Nanobody rounds against the MazG putative catalytic core domain

The target is the NTP pyrophosphohydrolase MazG putative catalytic core domain-containing protein, from Bacteria.

Target sequence: MDLTAFAIQIFEDNKKKGFWDEKRNVGEMLMLVVSELGEAIEARRKGRMCKEQKSMELFALNVKDTFEDEIADAIIRLLDMCGGLEIDIHWHVFAKLEYNKTRERLHGKKY

Starting nanobody (VHH), the first current lead: EVQLVESGGGVVQPGGSLRLSCVASRINFSRRWMAWYRQTPGNQRDWLATINPGGSSYYADSVKGRFTVSRDNAKNTVYLQMNSLRPEDTALYYCRDWRGDYWGQGTLVTVSS

Predicted complex (target, then binder):
Amino acid sequence: MDLTAFAIQIFEDNKKKGFWDEKRNVGEMLMLVVSELGEAIEARRKGRMCKEQKSMELFALNVKDTFEDEIADAIIRLLDMCGGLEIDIHWHVFAKLEYNKTRERLHGKKY
Amino acid sequence: EVQLVESGGGVVQPGGSLRLSCVASRINFSRRWMAWYRQTPGNQRDWLATINPGGSSYYADSVKGRFTVSRDNAKNTVYLQMNSLRPEDTALYYCRDWRGDYWGQGTLVTVSS
């Protein structure tokens, strides 16, 4: 999967829904991601985890507001932002993973 | 003022191919993300493909594997190669400069037997 293509599609779909009609503040967008992660922490603390039987028909019952769902919300918000800001997120993620392989080989030397 | 001129549309049979062009003027083309959209009557424009300044390309699922976006920075031109065309690809096709608010006039593609 190409993460940048996915980010662009999420952004375009959200743009059609009007979420980008006004100029977006980057700090605000990032704080909304943080808020989703805060919801994920709360869900985990309360034991709200996605049930084993999940489907679109059972989404509201078994998936919505769970730990896993809040993580998905945070990811969707990040990808929407990447699309709207013209960030080639696929390149950045994969370049960073490749960079980390080099650092893993040198791990003891950097500590 | 930024100007975008699409061309290359026409009538083609199902399974056929067309190559669309979009010539941009009065922009720093080599630094711009360029994109293709299409529109059918009564609907919003749909995103199809995007190409960044370095030549990396990204596609909507509906056209992935059939359409290819490319650019020629020396000619300030972005292309859309459309293969394996289907009747549902019939639409008005637009290019766009991502940072600009400008659309071209569009070029009509009709896929019919």
């Amino acid at each position: 999967m190409d993460l940048t293509a996915f980010a662009i599609q999420i952004f375009e779909d959200n743009k059609k829904k009007g979420f980008w009609d006004e100029k977006r503040n980057v700090g605000e967008m990032l704080m909304l991601v943080v808020s989703e992660l805060g919801e994920a922490i709360e869900a985990r603390r309360k034991g709200r985890m996605c049930k084993e039987q999940k489907s679109m028909e059972l989404f509201a019952l078994n998936v919505k507001d769970t730990f896993e769902d809040e993580i998905a919300d945070a990811i969707i918000r990040l990808l929407d932002m990447c699309g709207g800001l013209e960030i080639d997120i696929h390149w950045h993620v994969f370049a960073k993973l490749e960079y980390n392989k080099t650092r893993e080989r040198l791990h003891g030397k950097k500590y | 003022e930024v100007q975008l001129v699409e061309s290359g549309g026409g009538v083609v049979q199902p399974g056929g191919s067309l190559r669309l062009s979009c010539v941009a003027s009065r922009i720093n083309f080599s630094r711009r993300w360029m994109a293709w959209y299409r529109q059918t009557p009564g609907n919003q424009r749909d995103w199809l493909a995007t190409i960044n300044p370095g030549g990396s390309s990204y596609y909507a699922d509906s056209v992935k594997g059939r359409f290819t976006v490319s650019r020629d920075n020396a000619k300030n031109t972005v292309y859309l190669q459309m293969n394996s065309l289907r009747p549902e690809d019939t639409a008005l096709y637009y290019c766009r400069d991502w940072r600009g608010d400008y659309w071209g006039q569009g070029t009509l593609v009709t896929v019919s037997s």

No laboratory measurement stands behind anything below: the structures, contacts and rankings are all computed predictions. Residues are numbered sequentially along each chain, and each round edits the current lead.

Round 1. The edit was R99Y, in CDR3 of the binder, and the variant ranked worse than the starting design, which stayed the current lead. In the starting model, R99 lay against the target's E86. For Y99 the model gave no placement firm enough to read contacts from. Arginine is positively charged and E86 negatively charged, so a likely reason is that tyrosine, though large, gave up a favorable charge pairing.

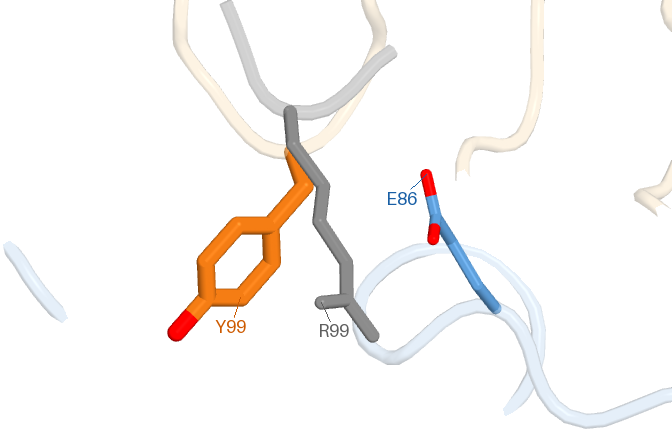
Close-up of R99Y, with the old side chain in gray, the new one in orange and the target's E86 in blue. Each close-up shows one of several predicted models, with close polar atoms joined by dashes; the text goes by what most predictions agree on, which may be fewer bonds.

Round 2. Two edits were made together, Y58I in CDR2 plus W98S in CDR3. The pair was inferior by the score, and the lead did not change. Y58 had been in contact with the target's D2, T4, A5 and I8 and had hydrogen-bonded to D88, while W98 had covered F11 and E86. Neither new side chain could be placed reliably. Both edits removed an aromatic ring, and serine is also much smaller than tryptophan, so lost coverage probably contributed. The round cannot say which edit cost more.

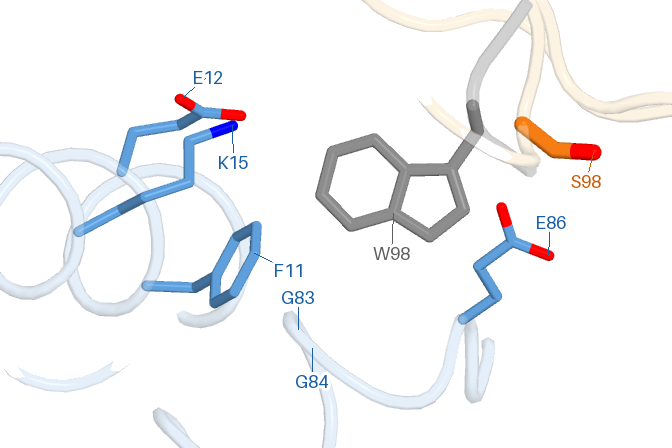
Close-up of W98S, laid onto the earlier design's pose, with target residues F11, E12, K15, G83, G84 and E86.

Round 3. The edit was R96D, in CDR3, and it ranked worse, leaving the starting design in the lead. R96 sat near the target's K15, two positive charges close together. Aspartate reverses the binder's charge and might have been expected to pair with K15, but the model offered no dependable pose for it. Simple charge matching therefore does not account for the result, and the contacts do not show what went wrong.

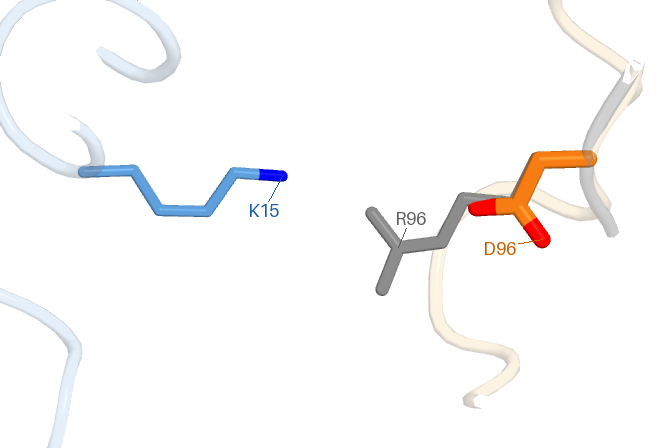
Close-up of R96D, laid onto the earlier design's pose, with the target's K15.

Round 4. The edits were R32K in CDR1 plus N52I in CDR2. Together they ranked far better than the starting design and became the current lead. N52 had hydrogen-bonded to the target's D88; I52 rested against D88 instead. K32 came only lightly near E86, where R32 had held no steady contact. Nearby, W33 now also reached I8 and I87, and its backbone hydrogen-bonded to E86. There were losses too: Y58 gave up its hydrogen bond to D88, Q44 its packing on K16, and W47 its contact with Q9. The greasier isoleucine may have suited the fuller packing around W33, but the two edits were not separated.

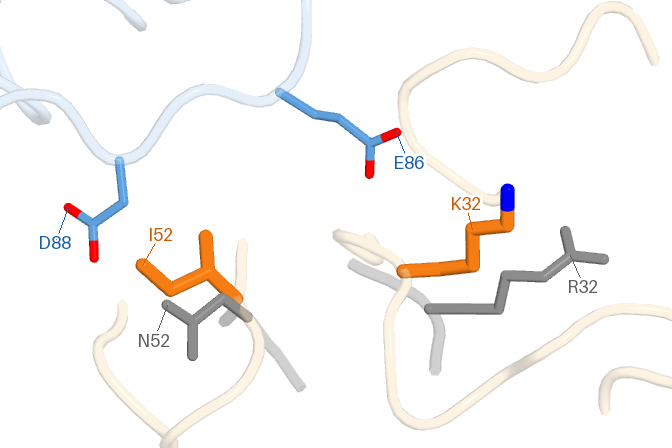
Close-up of N52I and R32K, with the target's E86 and D88.

Round 5. R31K in CDR1 plus R99H in CDR3 ranked worse than the current lead, so neither edit was kept. R31 had only grazed the target's E86, and K31 made no lasting contact. H99 stayed against L85 and E86, as R99 had been, and its side chain added a hydrogen bond to the backbone of G84. The side chain of Q44 also gained a hydrogen bond to the backbone of K16. On paper the interface had gained more than it lost, so these contacts do not explain the lower rank.

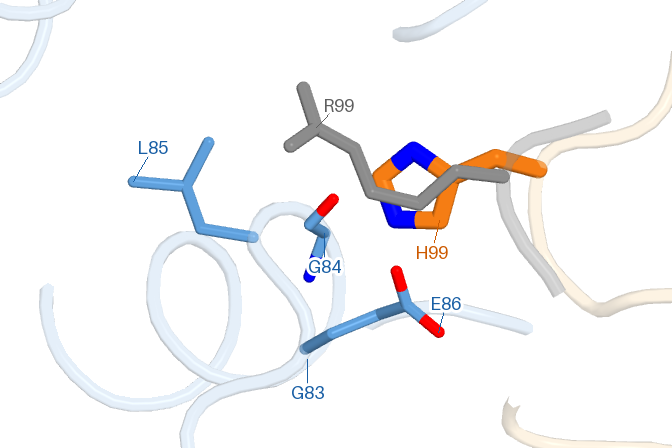
Close-up of R99H, with target residues G83, G84, L85 and E86.

Round 6. The edits were Y58F in CDR2 plus W98P in CDR3, and the pair was inferior by the score. The lead from round 4 stood. F58 kept the target's T4, A5 and I8 but lost D2. W98 had covered I8, F11, E12 and E86, with a side-chain hydrogen bond to the backbone of G83; P98 lost all of that and offered a backbone hydrogen bond to K15. Q44 and W47 picked up contacts with K16 and Q9, while D97 moved close to E86, negative beside negative. Lost coverage and that like-charge approach may both have counted, but the round does not divide the blame.

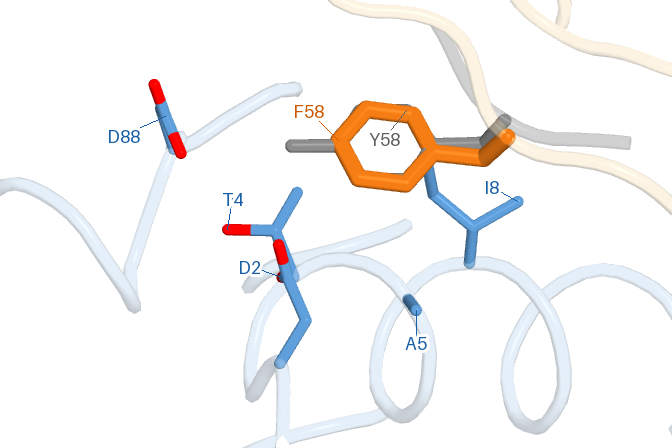
Close-up of Y58F, with target residues D2, T4, A5, I8 and D88.

Round 7. W33R in CDR1 plus Y58M in CDR2 ranked far worse than the current lead, which was kept. W33 had been the broadest contact in the lead, touching the target's T4, I8, E86, I87 and D88 and hydrogen-bonding to E86 through its backbone. Y58 had covered D2, T4, A5 and I8. The variant had no reliable pose at either position. Arginine could in principle attract the acidic E86 and D88, but it lacks tryptophan's broad aromatic surface, which is a plausible part of the loss.

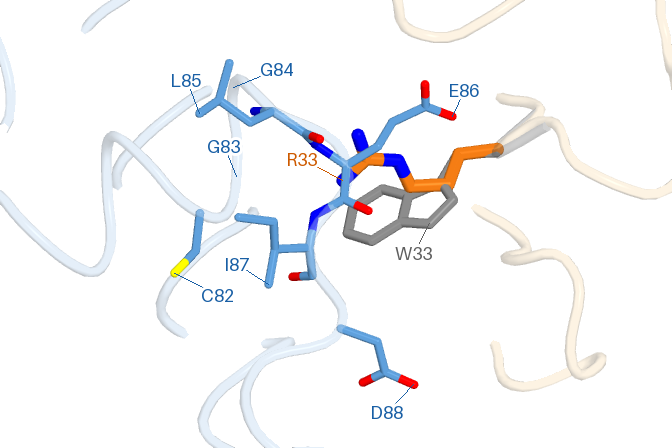
Close-up of W33R, laid onto the earlier design's pose, with target residues C82, G83, G84, L85, E86, I87 and D88.

Round 8. The edits were Y58R in CDR2 plus R96D in CDR3, and the result was far inferior by the score. The current lead remained in place. Y58 had rested on the target's D2, T4, A5 and I8, and R96 had been near the like-charged K15. Neither replacement could be positioned with confidence. At position 58, a charged side chain probably fits poorly against A5 and I8, even with acidic D2 nearby. R96D had already ranked worse alone on the starting design, so it may have contributed as well.

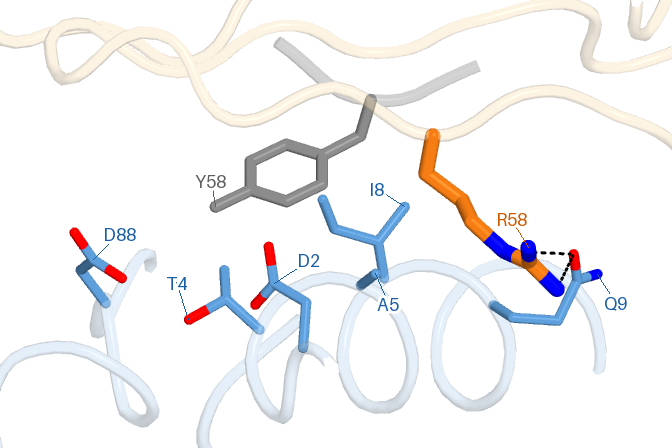
Close-up of Y58R, with target residues D2, T4, A5, I8, Q9 and D88.

Round 9. The edit was W98Y, in CDR3, and it ranked about level with the current lead, which was therefore retained. Y98 still covered the target's I8, F11 and E86, but lost W98's contact with E12 and its hydrogen bond to the backbone of G83. Elsewhere, Q44 gained a hydrogen bond to the backbone of K16, and W33 let go of T4. Tyrosine is smaller than tryptophan but still aromatic, which may be why the exchange cost so little.

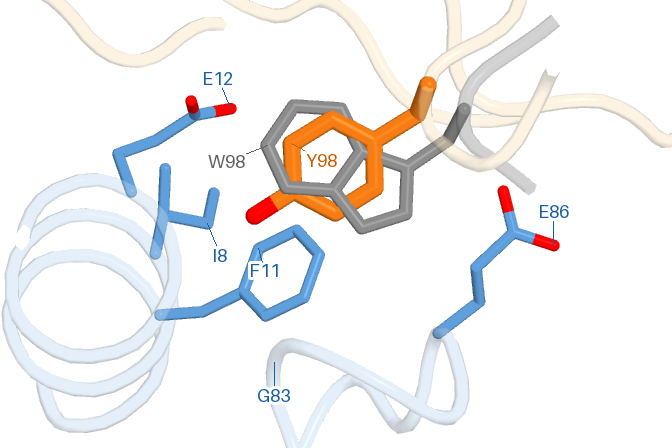
Close-up of W98Y, with target residues I8, F11, E12, G83 and E86.

Round 10. R31Q plus W33R, both in CDR1, ranked far worse than the current lead, and neither was carried forward. Q31 lost R31's slight touch on the target's E86. R33 kept E86 but gave up T4, I8, I87, D88 and the backbone hydrogen bond. The damage spread: Y37 lost its hydrogen bond to K15, I52 its contact with D88, and W98 its contact with I8. Q44 and W47 gained contacts with K16 and Q9, without rescuing the rank. Holding E86 with a positive charge apparently did not replace the tryptophan's wider coverage.

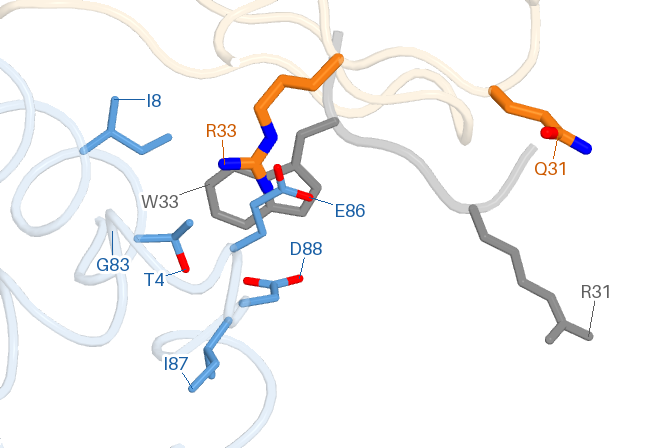
Close-up of W33R and R31Q, with target residues T4, I8, G83, E86, I87 and D88.

Round 11. The edit was W33V, in CDR1, on its own, and it was far inferior by the score. The lead was unchanged. The tryptophan's contacts with the target's T4, I8, E86, I87 and D88 could not be traced to the valine, because the variant had no trustworthy pose. Valine is hydrophobic too, so greasiness alone seems not to be enough here; the likely shortfall is size and aromatic surface.

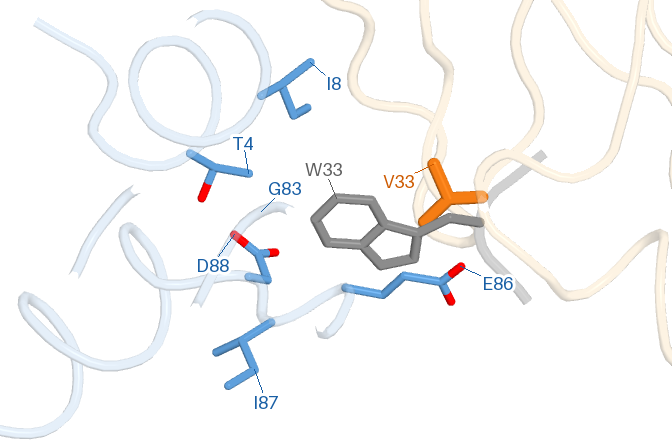
Close-up of W33V, with target residues T4, I8, G83, E86, I87 and D88.

Round 12. The edit was R96G, in CDR3, and it ranked about the same as the current lead, which stayed as it was. Glycine took a positive charge away from the target's K15 and made no steady contact of its own. In the same model W33 lost T4, Y37 lost its hydrogen bond to K15, and R99 lost L85. Relief from the like-charge repulsion may have offset those losses.

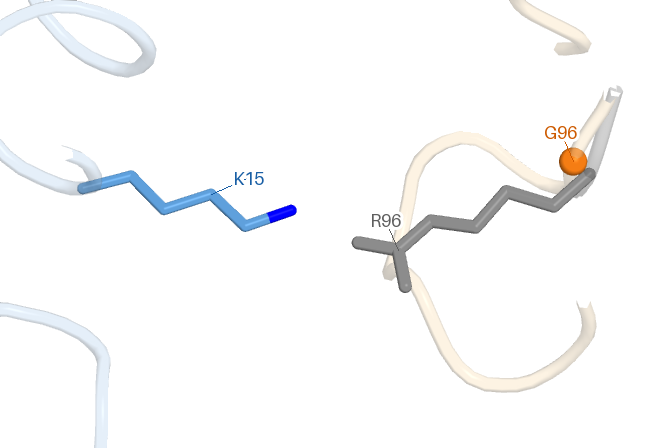
Close-up of R96G, with the target's K15.

Round 13. The edits were G54S in CDR2 plus W98P in CDR3. The pair ranked better than the current lead and replaced it. Position 54 had no steady target contact before or after. P98 kept the target's F11 and formed a backbone hydrogen bond to K15, but gave up I8, E12, E86 and the bond to G83. R99 left L85 and E86, and D97 came close to like-charged E86. Q44 gained both packing on K16 and a hydrogen bond to its backbone. Contacts were lost as well as won, so they do not clearly explain the gain, and neither edit can claim it.

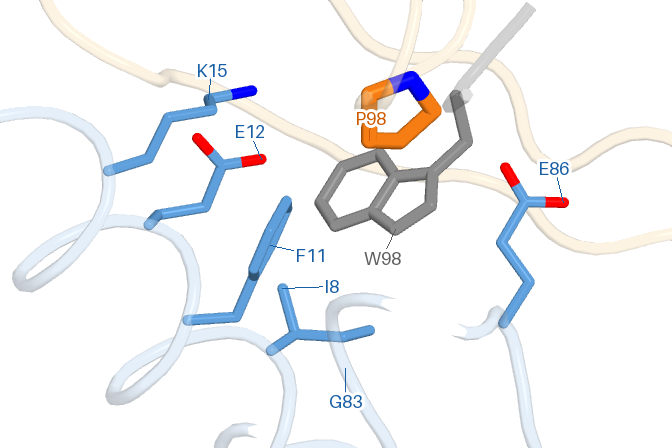
Close-up of W98P, with target residues I8, F11, E12, K15, G83 and E86.

Round 14. The edit was R96G, in CDR3, now made on the new lead, and it was superior by the score, so it was carried forward. As before, glycine removed the positive charge near the target's K15 and touched nothing steadily itself. This time K32 formed a salt bridge with E86, while Q44 lost its packing on K16. Less repulsion at K15 is a reasonable inference, and the new salt bridge may also have helped.

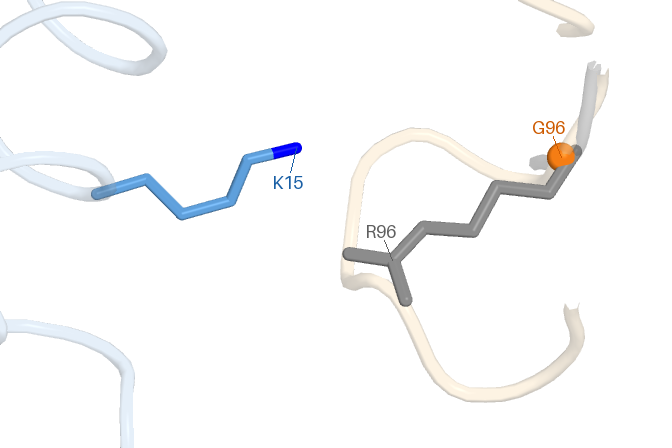
Close-up of R96G, with the target's K15.

Round 15. R31K in CDR1 plus Y58F in CDR2 ranked worse, and the current lead held. K31 lost R31's faint contact with the target's E86. F58 stayed on T4, A5 and I8, exactly the residues Y58 had covered. Phenylalanine lacks tyrosine's polar hydroxyl, which may matter, but the modelled contacts show no role for it in this lead.

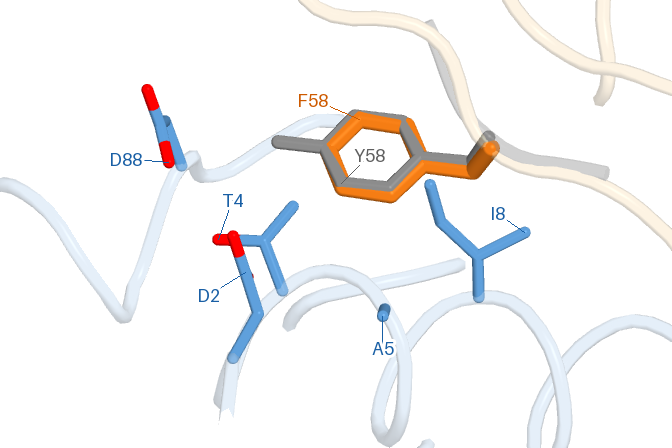
Close-up of Y58F, with target residues D2, T4, A5, I8 and D88.

Round 16. The edits were Y58F in CDR2 plus G100S in CDR3, and the pair was inferior by the score, so the lead was kept. F58 again held the target's T4, A5 and I8, and position 100 had no steady contact with either residue. The changes came elsewhere: R99 gained E86, but K32 lost its salt bridge with E86, and W33 lost T4 and its backbone hydrogen bond to E86. Those losses fit the lower rank, though they cannot be assigned to one edit.

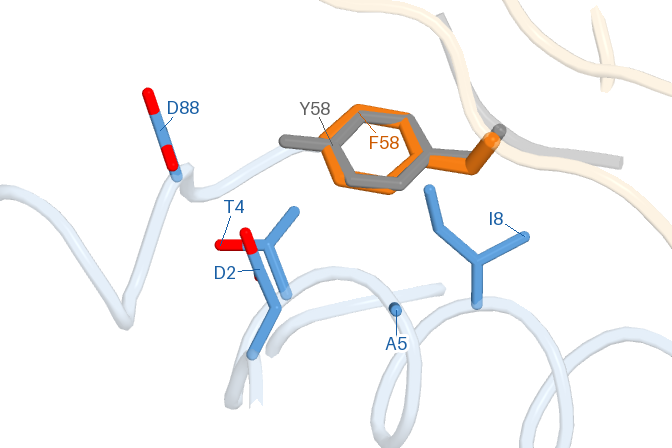
Close-up of Y58F, with target residues D2, T4, A5, I8 and D88.

The best design overall was the one from round 14, which carries R32K, N52I, G54S, R96G and W98P and ranked far better than the starting design.

Final design: EVQLVESGGGVVQPGGSLRLSCVASRINFSRKWMAWYRQTPGNQRDWLATIIPSGSSYYADSVKGRFTVSRDNAKNTVYLQMNSLRPEDTALYYCGDPRGDYWGQGTLVTVSS

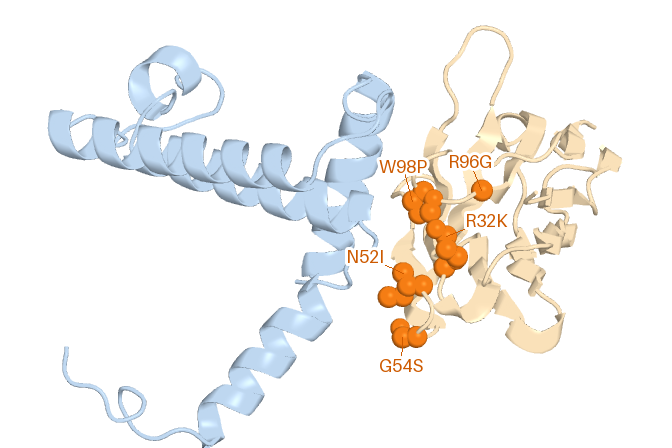
The whole final complex, with the target in pale blue, the binder in pale orange and the side chains that differ from the start as orange spheres.

What this target wants from a binder

The predictions favor a large aromatic side chain at position 33 above all. W33 spans the target's T4, I8 and E86 to D88; valine alone ranked far worse, and arginine did so in both pairs that included it. At 58, tyrosine is the safest choice: isoleucine, methionine, arginine and phenylalanine all appeared in losing pairs, though none was tried alone.

Around the target's acidic E86 and D88, lysine at 32 and isoleucine at 52 arrived together in a far better design, so their shares are unknown. In the final model K32 pairs with E86 and I52 rests on D88. R99 is worth keeping, since tyrosine ranked worse alone and histidine worse in a pair.

Near the target's K15, position 96 favors a small, uncharged residue. Glycine ranked level on one lead and better on the next, whereas aspartate ranked worse, so opposite charge is not a dependable shortcut. Position 98 is more tolerant: tyrosine matched tryptophan, and proline appeared in one losing pair and one winning pair.

The framework residues Y37, Q44, D46 and W47 hold the target's I8, E12, K15 and K16 in the final model. They were never edited, so keeping them is prudent rather than proven. The main things to avoid are shrinking or charging position 33, replacing Y58, and placing a charge at 96.